Nanobody edits at an interface with aminoglycoside 3'-phosphotransferase

The target is a bacterial aminoglycoside 3'-phosphotransferase: MTALPGANACDSNLPPETKVTLIAKALSALHAARVETCPFDESLDRSIARAKENAAQGRVDESQFDERNIGRSSASLLRSLVRSRPSTQDLVVTHGDACLPNFILDDEQFSGLVDCARVGVADRYRDLALACRSIEYDLGEEWVTPFLQAYGIGRPDRQRLAFYRLLDEFF

The starting nanobody, numbered sequentially like the target, is the initial working design: QVQLQESGGGLVQPGGSLRLSCAASGFTLSRYDMRWYRQAPGEEREFVAFIRGRSGRTNYADSVKGRFTISRDNGKNTLYLQMNSLKPEDTAVYFCVAIFRPKSTSWGQGTQVTVSS

All structures and outcomes below are computed, not measured.

(1) The first mutant carries R101T in CDR3, where the arginine forms a salt bridge with target Asp97 and rests against target Cys99 and Pro101. Its predicted binding trails that of the working design. It cannot be placed reliably on the target, perhaps because this version of the binder depends on the salt bridge.

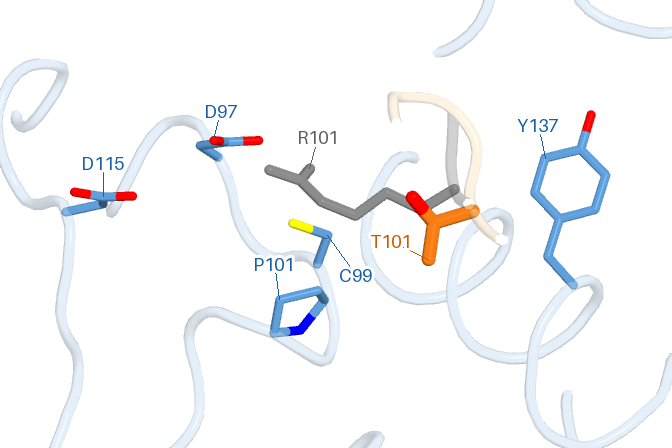
R101T near target Asp97, Cys99 and Pro101, with the old side chain gray, the new one orange and target residues blue. In every panel, a dashed line is a polar contact in that particular model; the text follows the consensus of the predictions, so the two can differ.

(2) R35V in CDR1 accompanies F100D and S104Q in CDR3. Arg35 hydrogen-bonds to the target backbone at Ser63 and Phe65 and contacts Ile70, while Phe100 and Ser104 only graze target Tyr137 and Gln64, respectively. As far as predicted binding goes, the combination is detrimental. No dependable pose emerges. Valine cannot supply arginine's hydrogen bonds, though any of the edits could be responsible.

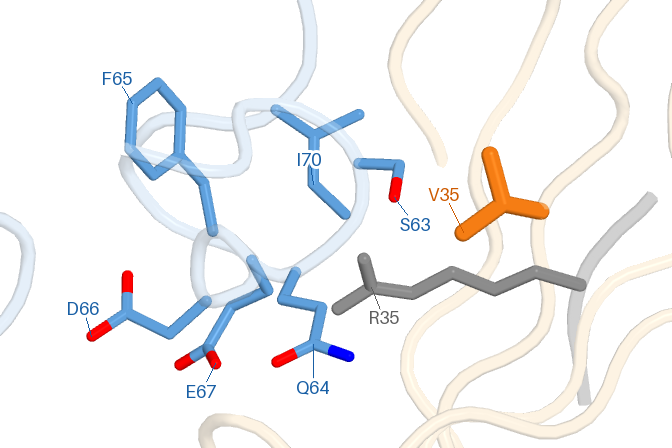
R35V near target Ser63, Phe65 and Ile70.

(3) This mutant combines D33L (CDR1), F50N (CDR2) and R101Y. Asp33 lies against target Tyr137 with a backbone hydrogen bond to it, Phe50 contacts target Glu67, and Arg101 pairs with target Asp97. Introduced together, the edits are a predicted setback. The binding position is uncertain, and the lost positive charge is only one possible cause.

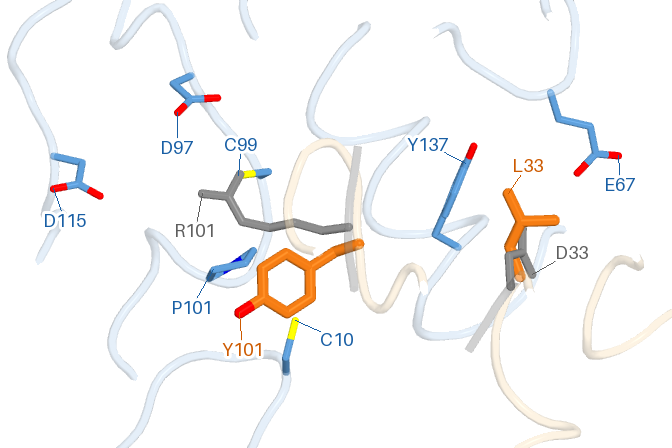
R101Y and D33L with target Asp97, Pro101 and Tyr137.

(4) D33Y alone replaces the aspartate beside target Tyr137. Predicted affinity relative to the working design falls. The model settles on no clear arrangement; an aromatic ring may be too bulky here.

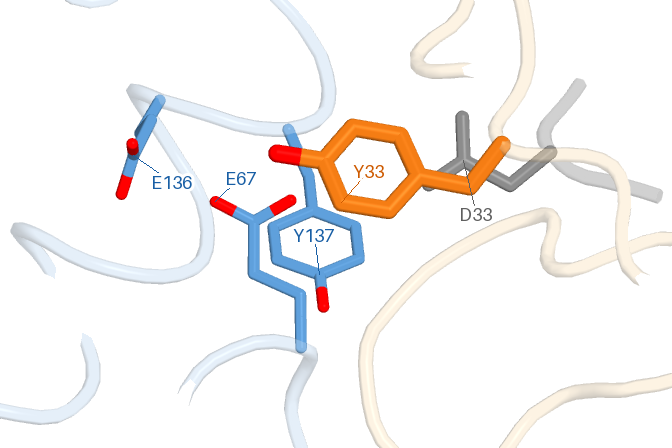
D33Y near target Glu67, Glu136 and Tyr137.

(5) F50K replaces the ring lying against target Glu67. Predicted binding by this mutant falls short of the working design's. Its placement is unreliable. Although lysine could in principle pair with glutamate, the site may favor a broad nonpolar surface.

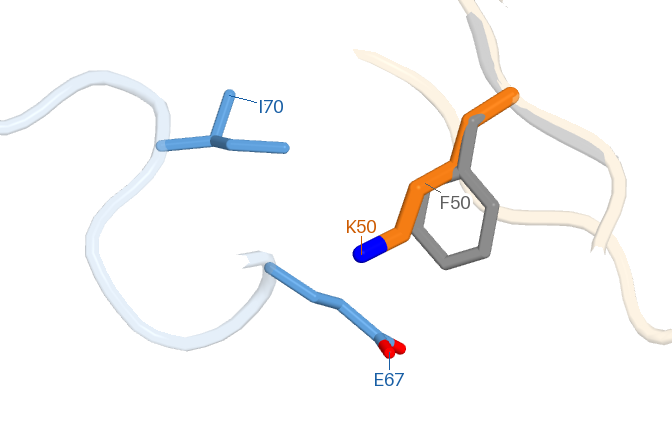
F50K, overlaid on the earlier pose, near target Glu67 and Ile70.

(6) R35K, R54W (CDR2) and K103H (CDR3) alter residues that all hydrogen-bond to the target backbone: Arg35 at Ser63 and Phe65, Arg54 at Asp138, and Lys103 at Asp168 and Phe171. For predicted binding, the set is detrimental. No trustworthy complex results. Reduced positive charge against an acidic surface is a plausible cause, but the edits cannot be separated.

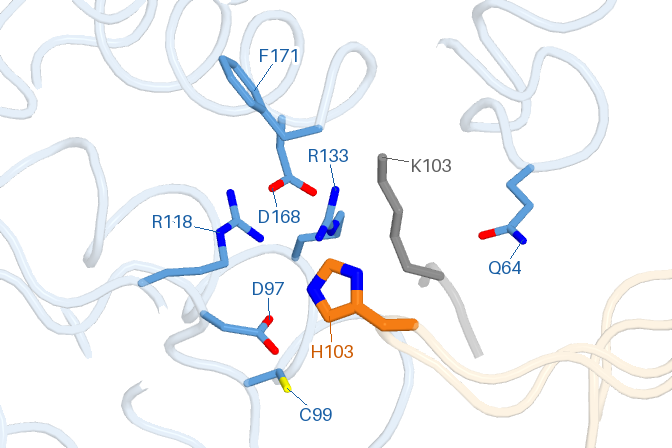
K103H, overlaid on the earlier pose, near target Asp168 and Phe171.

(7) R52E in CDR2 joins I99Y and S104T in CDR3. Arg52 forms a salt bridge with target Glu67, Ile99 makes a backbone hydrogen bond to target Tyr137, and Ser104 brushes target Gln64. Together the edits are a predicted improvement, and this mutant becomes the working design. Tyr99 hydrogen-bonds to the backbone of target Gln64 and nestles against that residue, Phe65 and Tyr137, while Thr104 still only brushes Gln64. Binder Arg101 gains a salt bridge to target Asp138. These gains may outweigh the costs at target Glu67, which loses its salt bridges to binder residues 52 and 57 and now faces the like charge of Glu52.

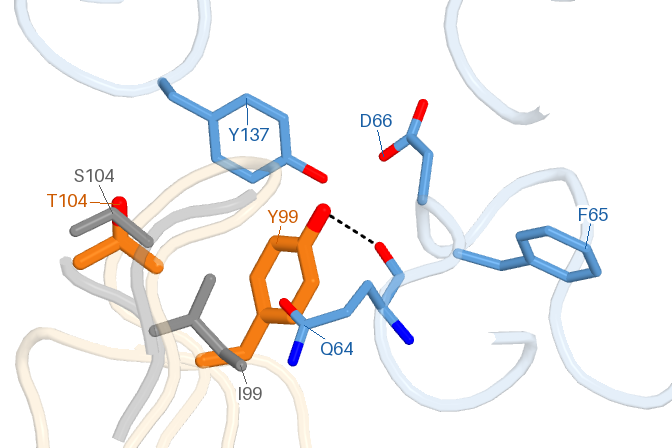
I99Y and S104T near target Gln64, Phe65 and Tyr137.

(8) D33L, E52W and Y99G replace the two acids near target Glu67 and the tyrosine touching target Gln64, Phe65 and Tyr137. Predicted affinity drops relative to the working design. The pose is unresolved. Losing the tyrosine's surface, or adding bulk at 33 and 52, may cost more than relieving the repulsion gains.

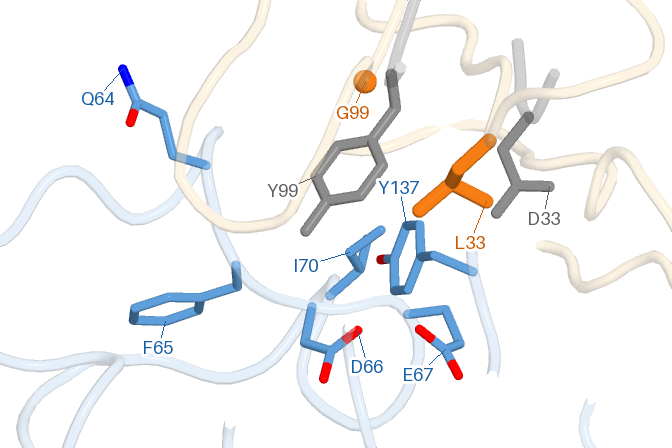
Y99G and D33L near target Gln64, Phe65, Glu67 and Tyr137.

(9) P102I replaces the CDR3 proline resting on target Arg133 and Tyr137. Predicted binding lags far behind that of the working design. The mutant finds no credible placement, suggesting that proline's rigid ring holds the loop in a shape that fits the target.

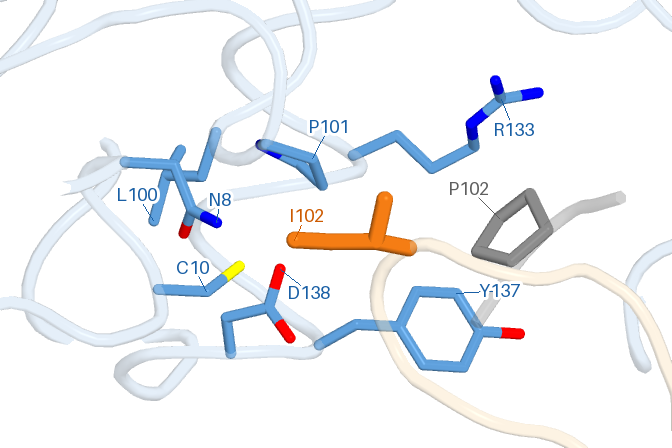
P102I, overlaid on the earlier pose, near target Arg133 and Tyr137.

(10) F100I changes a CDR3 residue that now has no persistent target contact. As far as predicted binding goes, the edit is beneficial, and it is carried forward. Ile100 makes no lasting contact either. Binder Lys103 gains a backbone hydrogen bond to target Gln64, while Tyr99 and Thr105 lose their hydrogen bonds to that residue. The contacts do not explain the gain.

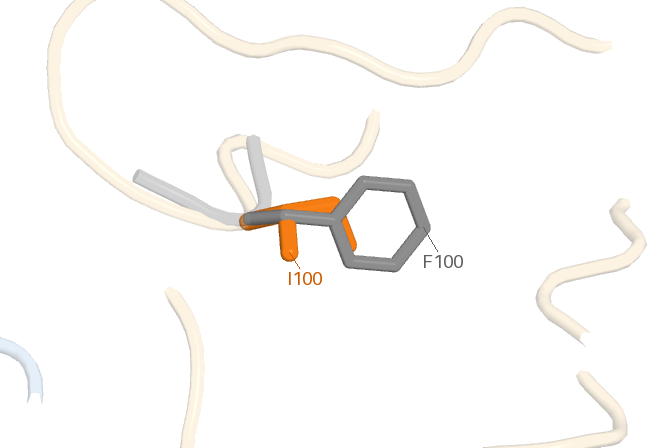
F100I, with no target residue close enough to be drawn.

(11) D33N is paired with T105N in CDR3. Asp33 sits near the like-charged target Glu67, and Thr105 skims target Ser63 and Gln64. The pair is a predicted improvement and enters the working design. Asn33 hydrogen-bonds to Glu67 and, through a backbone bond, to target Tyr137; Asn105 hydrogen-bonds to Ser63. Binder Arg35 gains a salt bridge to Glu67, and Tyr32 settles against Tyr137. Swapping an acid for a similarly sized amide plausibly turns repulsion into attraction, although Asn105 may share the credit.

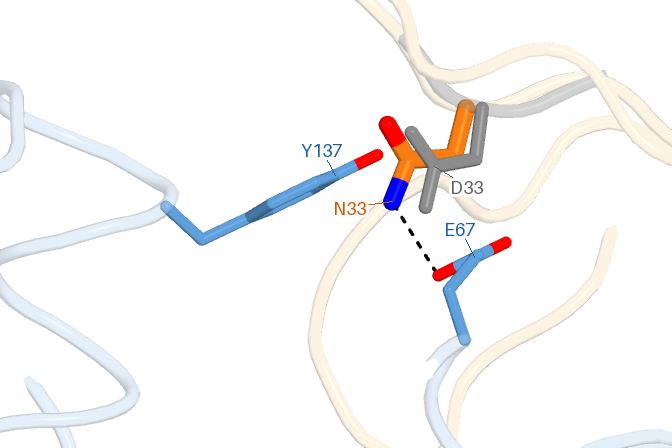
D33N near target Glu67 and Tyr137.

(12) Y32E (CDR1), R54G and Y99F replace residues that all engage target Tyr137: Tyr32 by packing, Arg54 by a hydrogen bond to its backbone, and Tyr99 by packing and a backbone bond. Tyr99 also bonds to the backbone of target Gln64. Predicted affinity falls below that of the working design. The binder shifts, Glu32 and Gly54 make no stable contacts, and Phe99 lies against target Glu67 and Ile70. Binder Asn33 also leaves Tyr137, so a weaker hold on this ring may explain the loss.

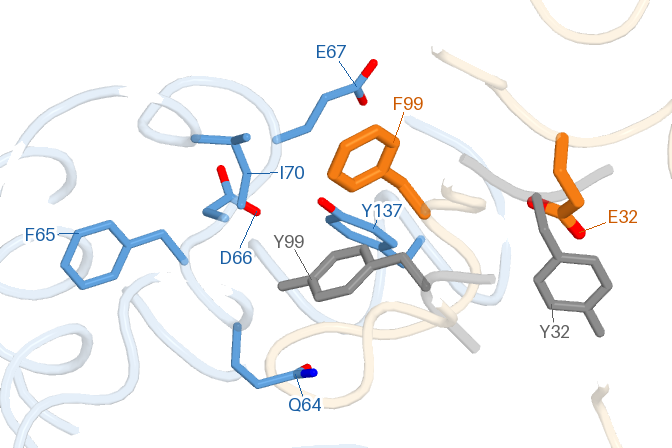
Y99F and Y32E near target Gln64, Glu67, Ile70 and Tyr137.

(13) Y32W enlarges the aromatic side chain resting on target Tyr137. Predicted binding trails that of the working design by a wide margin. Trp32 finds no steady partner, and binder Asn33 and Tyr99 lose their backbone hydrogen bonds to Tyr137. In this background, the larger ring seems to disturb contacts without replacing them.

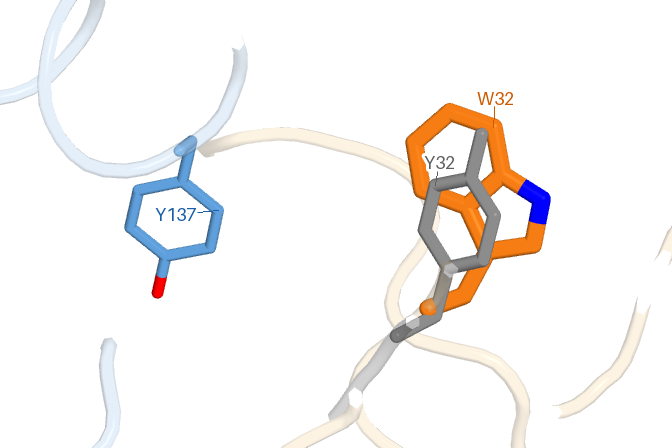
Y32W near target Tyr137.

(14) Y32W now comes with S55T (CDR2) and R101T. Tyr32 rests on target Tyr137, Ser55 has no lasting contact, and Arg101 only grazes target Pro101, Tyr137 and Asp138. For predicted binding, the combination is beneficial, and it becomes the working design. Trp32 hydrogen-bonds to Asp138, Thr101 fits against target Pro101 and Ser134, and Thr55 stays unengaged. Binder Arg31 gains a bond to the backbone of target Cys10, though the backbone bonds to Tyr137 again disappear. Y32W and R101T each fared worse alone, so context matters. With its salt bridges already gone, Arg101 may be dispensable, and threonine may leave room for tryptophan; a role for S55T cannot be excluded.

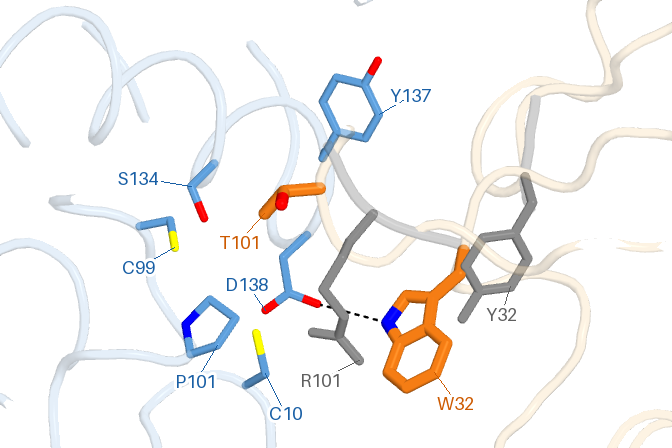
R101T and Y32W near target Pro101, Ser134 and Asp138.

(15) W32Y and I100L replace the tryptophan bonded to target Asp138 and the isoleucine now touching target Cys10. The pair is a predicted setback and is not kept. Tyr32 returns to target Tyr137, which Leu100 only brushes. The backbone bonds from binder Asn33 and Tyr99 to Tyr137 reappear, but apparently do not compensate for the contacts lost, including those at Asp138 and Cys10.

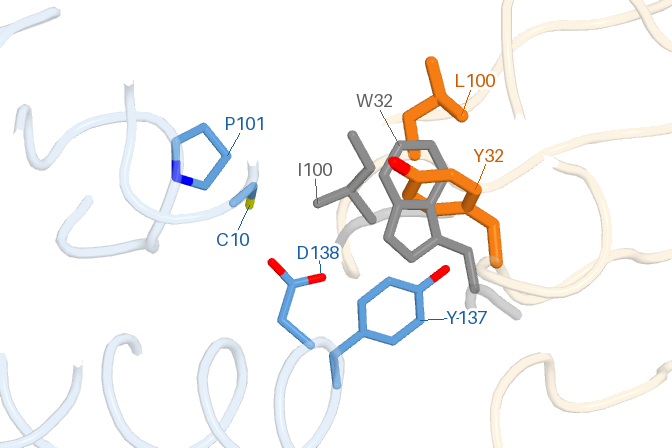
I100L and W32Y near target Cys10, Tyr137 and Asp138.

Mutant 14 is the best design overall, with a confidently modelled interface and predicted binding far better than at the start. Its sequence is: QVQLQESGGGLVQPGGSLRLSCAASGFTLSRWNMRWYRQAPGEEREFVAFIEGRTGRTNYADSVKGRFTISRDNGKNTLYLQMNSLKPEDTAVYFCVAYITPKTNSWGQGTQVTVSS

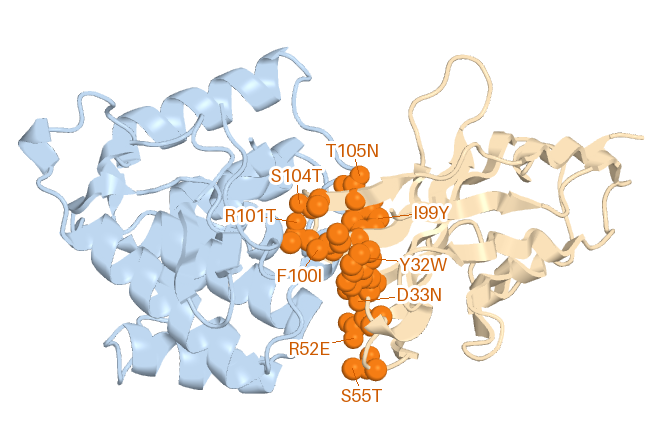
The final complex, with the target pale blue, the binder pale orange and side chains that differ from the start as orange spheres.

The predictions favor a binder that meets this largely acidic site with hydrogen-bond donors and positive charge. Around target Ser63 to Ile70, the interface rests on arginine at binder position 35, a small neutral amide at 33, tyrosines at 37 and 99, and phenylalanines at 47 and 50. Arg31, Trp32 and Arg54 engage the target from Asp138 to Glu142, with tryptophan favored only alongside Thr55 and Thr101. In CDR3, the predictions favor isoleucine at 100 near target Cys10, a compact threonine at 101 once the other edits are present, rigid proline at 102 against target Arg133 and Tyr137, and lysine at 103 reaching target Asp168.

They argue against bulk at 33, lysine at 50 and replacing Pro102 and, less directly, against removing Arg35, Arg54 or Tyr99. Acids near target Glu67 also look unfavorable, although Glu52 persists there, having arrived with other edits and never been tested alone.